# Mutating a minibinder against a Vibrio mediterranei DUF2913 family protein

The target was a DUF2913 family protein from Vibrio mediterranei.

Target sequence: MKYTALQYWTAANELTTNAQLALMIAKPSRHLRAKYLAGFIKDRLSDTRFRPFKRDMKRLIAVYKRQPEFLHTELERIHEQCQHQRQNWSDADMLYQFFHYLAEHHDLSSSVDESADAPHILITKSERVQQSLPSNTDMVKPLVLWINQPQVVPPVFYGTASLFGFAVTCRYHNDTLFVRLSKESV

Starting binder sequence: MTVEELLEQLEEAVKEGKAGKVTIYYDEDLSEEEVLELLSNPEVAKVLNVLFSKGAKADSFEFVPR

Modelled complex:
């Protein structure tokens, strides 16, 4: 099975980031922590978003079955590796991977320089992309998008932007929803 | 509705292990601008991300009056 390093990173980063957040929210007792994390992984084994990471997810479940006390540490190690690997990619790489992720896994396509009739489509202009990413690497100012059918802003868009290092703000103007993507402050 | 009230409902959904649709209840009028402000809060976004990692689709979330 062939996946790019960025596709693998996207799946690994999402799973491990969300496992840590879920653990912080649920706060299982220490002796149930490994069971909680194993359940988290098992619940996501069939999700196509994690297919590039599926072999590692199965390995993590095997860690749980053999030595459950190491599961949390192994998940933390993978998460730290993902944070280190993030520096291998530019802001442009992250932006394009984010749009690909939204289109592939959440049916939120994007287009440049044209209107689309389908709901949940993020639209921008090539001039705005060039102003935001003039060297096609670093984001030097926020990217402005709009939603072609602004009646509903999909919550998945807000929930997943931070995985790629972006913050989202929105504003209505004359019944048009404008979305501003900026680099997340650390 | 406050960010804290929204987070309480979202975090409860995480604790319950809900898959699929998440419904958020509110008691008083809630404008679209207020919803957008709530959803763009960084702490709310993190919890939303956890909920969507369980296979939720774009339409899996809604605000409903009590």
């Amino acid at each position: 099975m062939k996946y790019t390093a960025l596709q693998y990173w996207t799946a690994a980063n999402e799973l491990t980031t969300n496992a840590q957040l879920a653990l912080m929210i649920a706060k299982p007792s220490r002796h149930l922590r490994a069971k909680y994390l194993a359940g988290f992984i098992k619940d996501r084994l069939s999700d196509t978003r994690f297919r590039p990471f599926k072999r590692d997810m199965k390995r993590l479940i095997a860690v749980y079955k053999r030595q459950p006390e190491f599961l949390h540490t192994e998940l933390e190690r993978i998460h730290e590796q993902c944070q280190h690997q993030r520096q291998n990619w530019s802001d442009a790489d992250m932006l394009y991977q984010f749009f690909h992720y939204l289109a592939e896994h959440h049916d939120l396509s994007s287009s440049v320089d044209e209107s689309a009739d389908a709901p949940h489509i993020l639209i921008t202009k090539s001039e705005r992309v060039q102003q935001s990413l003039p060297s096609n690497t670093d984001m030097v100012k926020p990217l402005v998008l709009w939603i072609n059918q602004p009646q509903v802003v999909p919550p998945v868009f807000y929930g997943t932007a931070s995985l790629f290092g972006f913050a989202v703000t929105c504003r209505y103007h004359n019944d048009t929803l404008f979305v501003r993507l900026s680099k997340e402050s650390v | 509705m406050t960010v804290e009230e929204l987070l309480e409902q979202l975090e409860e959904a995480v604790k319950e292990g809900k898959a699929g649709k998440v419904t958020i209840y509110y008691d008083e009028d809630l404008s679209e601008e207020e919803v957008l402000e709530l959803l763009s809060n960084p702490e709310v976004a993190k919890v939303l991300n956890v909920l969507f990692s369980k296979g939720a689709k774009a339409d899996s979330f809604e605000f409903v009056p009590r």

All structures and binding changes described here were predicted by computer rather than measured.

## 1. E11A and E32P

The first variant carried E11A and E32P, and its predicted binding held about level. In binder helix 1, A11 only grazed target I25, against which E11 had rested. In helix 2, P32 kept the contact with target Y172, and elsewhere binder L48 met target P155. Neither glutamate's charge seemed essential. The starting design remained the parent sequence.

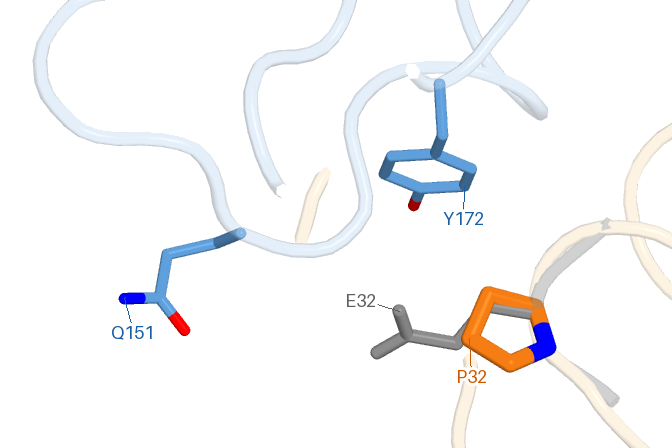
E32P near target Q151 and Y172, with the old side chain gray, the new one orange and target residues blue. Throughout, dashed lines are the polar contacts of just the one model drawn; the discussion ignores those that don't recur across predictions.

## 2. K46R, S53H and A56L

With K46R, S53H and A56L, the modelled grip on the target was far looser than before. In the parent's helix 3, K46 had lain against target L21, while S53 touched target N18 and hydrogen-bonded to target R44. Binder loop residue A56 had skimmed target H106. The variant could not be placed reliably, so crowding by the larger side chains was only a possible explanation. None was kept.

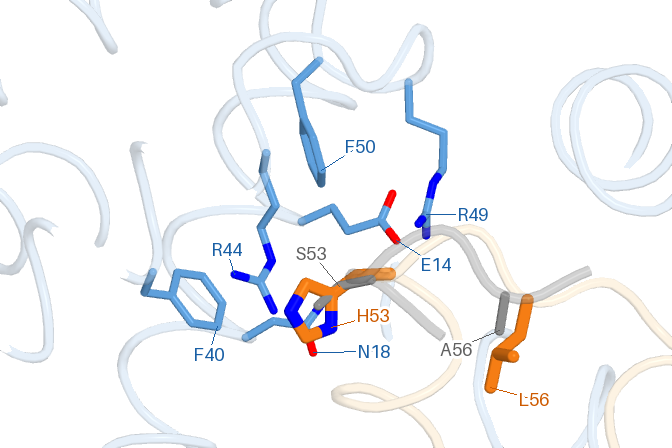
S53H and A56L, with target E14, N18, F40, R44, R49 and F50.

## 3. E11R, V50A and F61L

In predicted binding, E11R, V50A and F61L made the binder far inferior to the parent sequence. Binder R11 still met target I25, and L61, in strand 2, still met target P155. In helix 3, however, V50 had covered target L21 and A22, whereas A50 reached only L21. Shrinking this hydrophobic contact plausibly hurt, although it was not tested alone. The parent was retained.

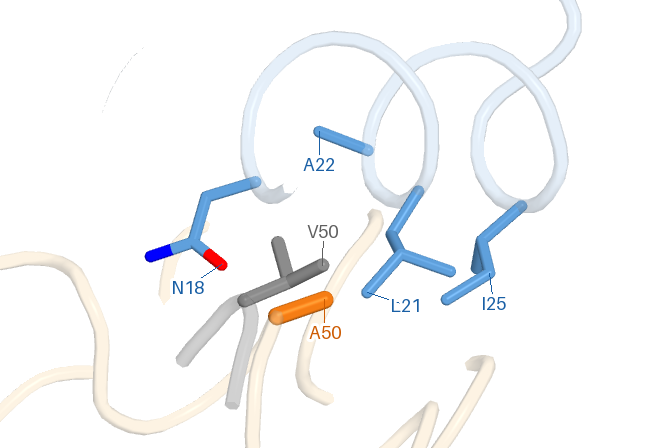
V50A beside target N18, L21, A22 and I25.

## 4. S53N and D59E

The bottom line on S53N and D59E was poorer predicted binding. Binder N53 kept none of serine's contacts with target N18 and R44, and neighbouring K54 lost its salt bridge to target D43. Binder loop position 59 made no lasting contact in either form, which suggested that the longer asparagine was the problem. Both mutations were dropped.

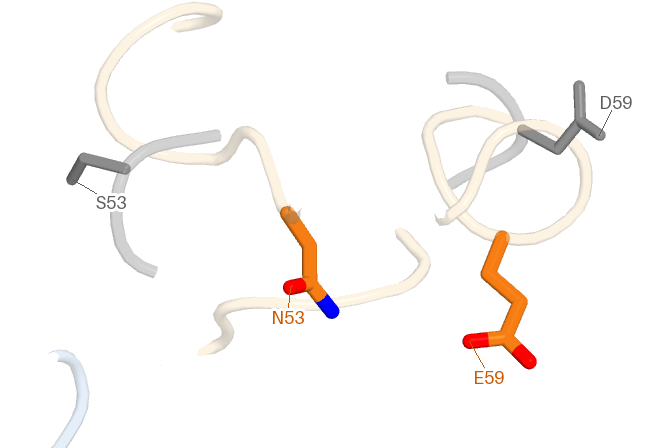
S53N and D59E, with the old binder laid onto the new pose and no target residue close enough to draw.

## 5. E33N and N49S

E33N and N49S on the binder sent computed binding up relative to the parent sequence. In helix 2, E33 had only brushed target Y172, but N33 settled against it and hydrogen-bonded to its backbone. In helix 3, S49 preserved the hydrogen bond to target N18 and traded packing against target G159 and L163 for a hydrogen bond to the G159 backbone. Short polar side chains seemed to suit these exposed backbone groups, though either mutation could have supplied the gain. Both entered the parent sequence.

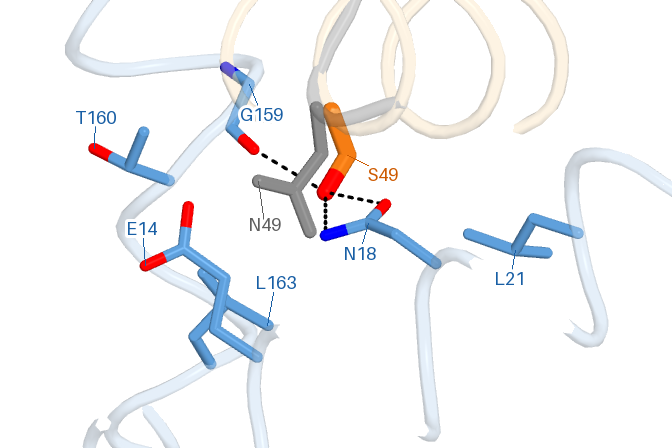
N49S among target residues including N18, G159 and L163.

## 6. E37W and S40F

For E37W and S40F, the predicted consequence was much worse binding. In binder helix 2, E37 had formed a salt bridge with target R171, and S40 had sat against target Y158. The variant had no dependable binding geometry to inspect. Tryptophan could not supply the lost charge, and either aromatic ring may have been too bulky. Neither was carried forward.

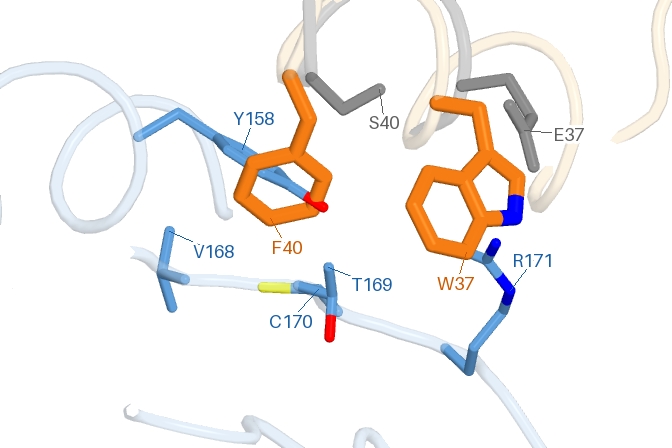
S40F and E37W near target Y158 and V168 to R171, with the variant laid onto the earlier design's pose.

## 7. K15R and A45R

The K15R and A45R variant's predicted grip was tighter than before. In helix 1, K15 had rested on target A26, while R15 only skimmed target I25 and A26. In helix 3, A45 had scarcely reached target Y158 and G159, but R45 lay against Y158. Arginine's long chain and flat charged end suit aromatic rings, making A45R the likelier contributor. Both mutations joined the parent sequence.

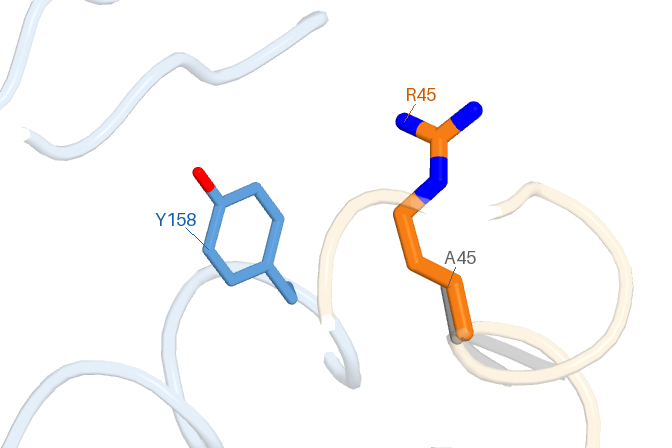
A45R beside target Y158.

## 8. V50M and F52T

In terms of modelled binding, V50M and F52T left the binder far below the parent sequence. In helix 3, M50 reached target F40 but lost target I25 and a backbone hydrogen bond to target N18. Binder F52 had nestled among target H106, P155, V156, G159 and T160, and the smaller T52 let go of P155 and G159. Poorer hydrophobic fit probably outweighed a new salt bridge between binder R45 and target E184. The variant was discarded.

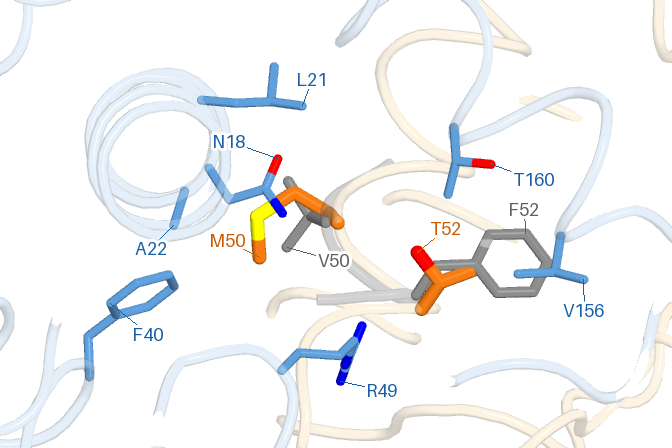
F52T and V50M, with target residues including N18, L21, F40, V156 and T160.

## 9. E11Y, S40A and F52Q

The net result of E11Y, S40A and F52Q was weaker computed binding. Binder Y11 and A40 maintained the contacts with target I25 and Y158, respectively. Binder Q52 hydrogen-bonded to the backbone of target P155 and still touched V156, but lost H106, G159 and T160. A polar bond appeared to be a poor substitute for the ring's broad contact. The parent stayed unchanged.

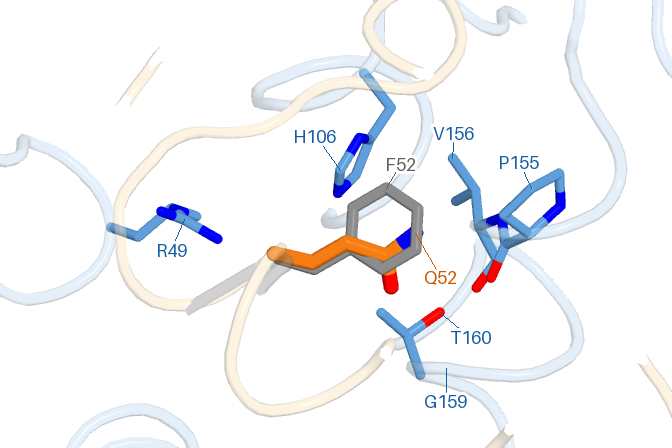
F52Q amid target R49, H106, P155, V156, G159 and T160.

## 10. V47I

V47I on the binder brought predicted binding down. Both side chains reached target I25 from helix 3, while a backbone hydrogen bond to target N18 moved from binder V50 to S49. The extra carbon may have nudged the helix, but the contacts gave no clear explanation. Valine was kept.

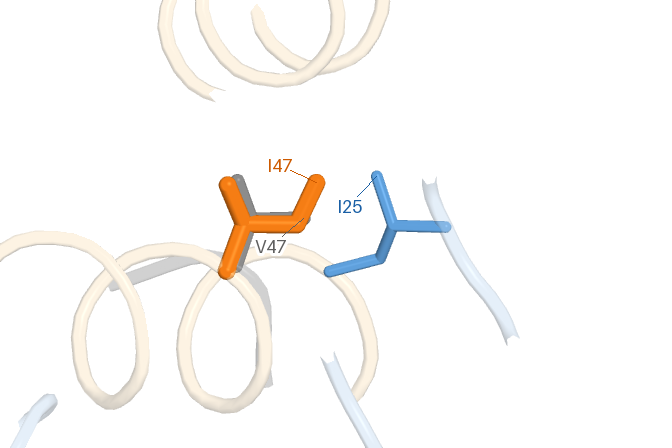
V47I next to target I25.

## 11. S49N and G55Q

With S49N and G55Q, modelled binding worsened sharply. Restoring asparagine at binder position 49 replaced hydrogen bonds to target N18 and G159 with one to target S162, and nearby binder L48, V50 and F52 each lost a contact. In the binder loop, G55 had grazed target R49, whereas Q55 grazed target D47. The result fitted a preference for serine at 49, though losing glycine's flexibility could also have mattered. Neither mutation was adopted.

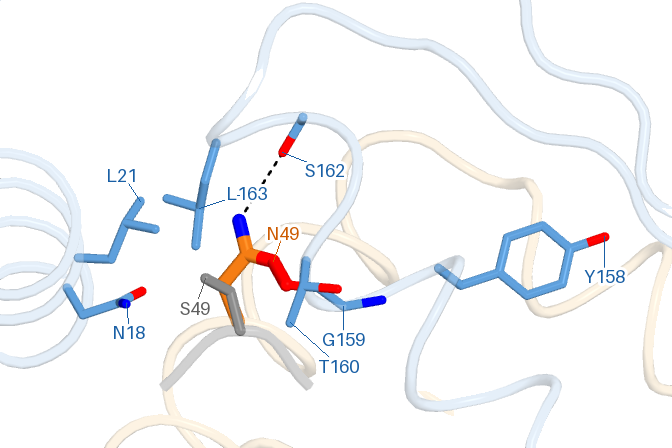
S49N with target residues including N18, G159 and S162.

## 12. K54M

The K54M variant was predicted to hold the target more tightly. In helix 3, K54 had touched target D43 and R44 and formed a salt bridge with D43, while M54 kept only R44. Binder S53 exchanged a hydrogen bond to target R44 for one to target E14. Removing a positive charge beside target R44, or this local rearrangement, may have more than repaid the lost salt bridge. K54M became part of the parent sequence.

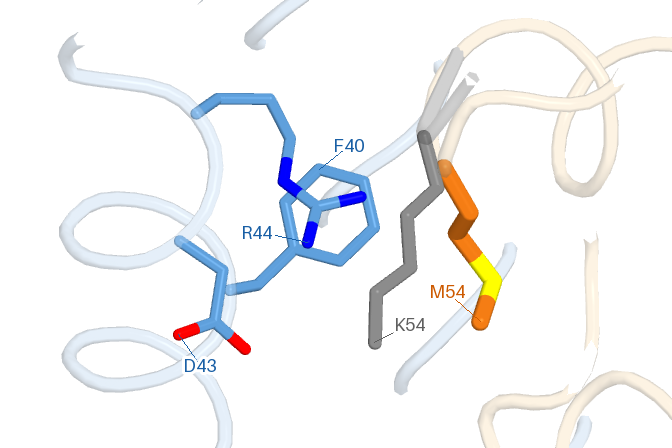
K54M beside target F40, D43 and R44.

## 13. E32F and L48H

E32F and L48H made the binder much inferior to the parent sequence in expected binding. Binder F32 still met target Y172, and H48, in helix 3, still met target P155, although binder S53 lost its packing against target E14. These small changes did not explain so large a drop. Polar histidine may have suited the nonpolar proline less well than leucine did. The parent stood.

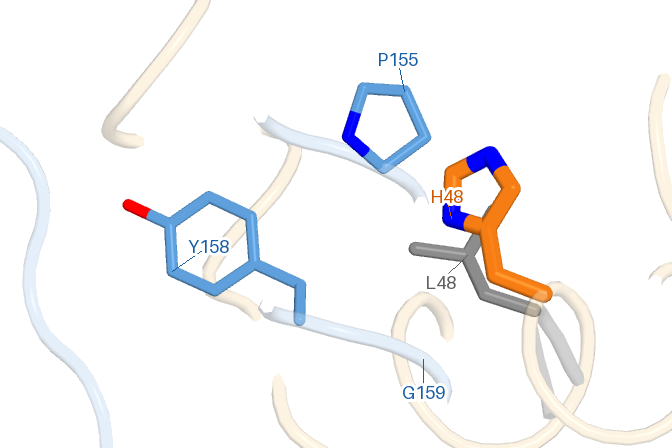
L48H near target P155, Y158 and G159.

## 14. N33F, R45L and S49Q

The bottom line on N33F, R45L and S49Q was far poorer predicted binding. Binder F33 still touched target Y172 but lost the hydrogen bond to its backbone and the contact with target R171. Binder L45 stayed against target Y158. The longer Q49 spread onto target L21 and L163 but gave up the hydrogen bond to target G159. Both bonds gained in variant 5 were thus gone, a plausible cause of the decline. All three mutations were set aside.

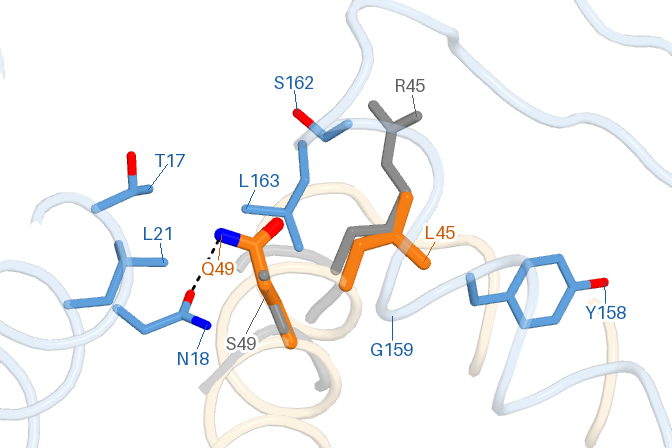
S49Q and R45L, with target residues including N18, L21, Y158, G159 and L163.

## 15. R45S and S53H

R45S and S53H on the binder lowered computed binding. S45 replaced arginine's packing against target Y158 with a hydrogen bond to that residue's backbone. H53 touched target L15, N18, F40, R44 and F50, but lacked serine's hydrogen bonds to target E14 and N18. Its wider contact apparently could not offset the losses at the two positions. The parent sequence was retained.

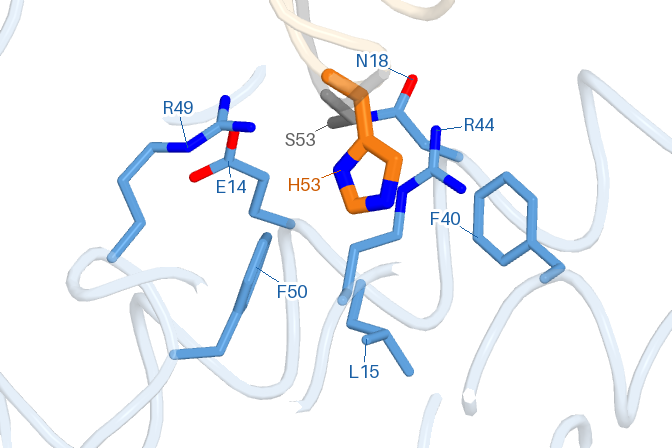
S53H among target E14, L15, N18, F40, R44, R49 and F50.

## 16. E11K, L39Q and P42K

For E11K, L39Q and P42K, the prediction was improved binding. Binder K11 stayed against target I25, and Q39, in helix 2, kept target Y158 but released P155. In helix 3, P42 had made no lasting contact, whereas K42 brushed target E184, S185 and V186. Binder L48 shifted from target P155 to Y158, and binder R45 gained a hydrogen bond to target S162 and a salt bridge to E184. Positive charge near the target's acidic tail may have helped, though no mutation was isolated. All three were kept.

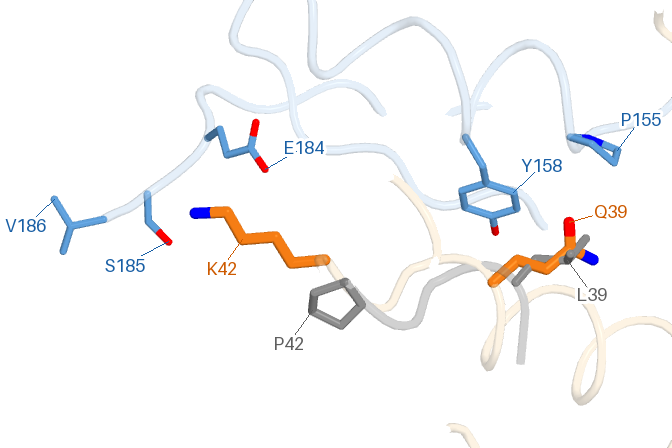
L39Q and P42K, with target P155, Y158, E184, S185 and V186.

## The final design and what the predictions favor

Variant 16 was the best overall, combining E11K, K15R, E33N, L39Q, P42K, A45R, N49S and K54M. It was predicted to bind far better than the starting design, through a confidently modelled interface.

Final binder sequence: MTVEELLEQLKEAVREGKAGKVTIYYDEDLSENEVLELQSNKEVRKVLSVLFSMGAKADSFEFVPR

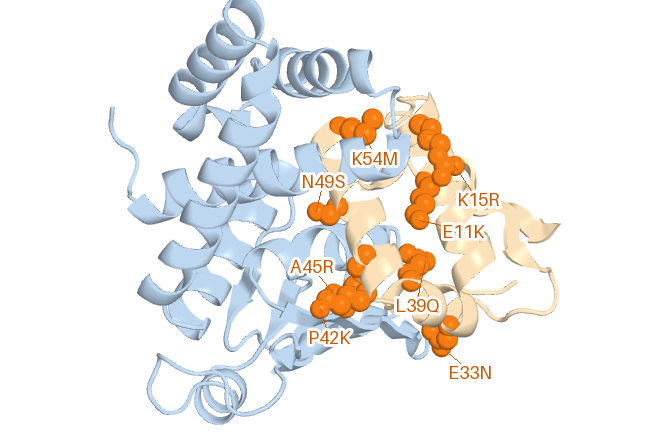
The final complex, with the target pale blue, the binder pale orange and side chains that differ from the start as orange spheres.

Binder helix 3 carried most of the interface. There the predictions favored closely fitted hydrophobic residues: V47 against target I25, V50 against target L21 and A22, L48 near target Y158, and aromatic F52 against target H106, P155 and V156. They also favored small hydrogen-bonding serines at binder positions 49 and 53, beside target N18, and neutral methionine over lysine at 54.

Around that core, the preferred designs had a long, positive side chain at binder position 45, reaching target Y158 and E184, and asparagine at 33, bonding to the backbone of target Y172. Binder position 11 kept its contact with every side chain tried.

The predictions argued against enlarging binder residues 47, 49 or 53, resizing V50, removing the F52 ring, putting histidine at 48, or adding aromatics at 32, 33, 37 and 40 in helix 2. Only V47I and K54M were tested alone, so the other preferences remained inferences from combined mutations.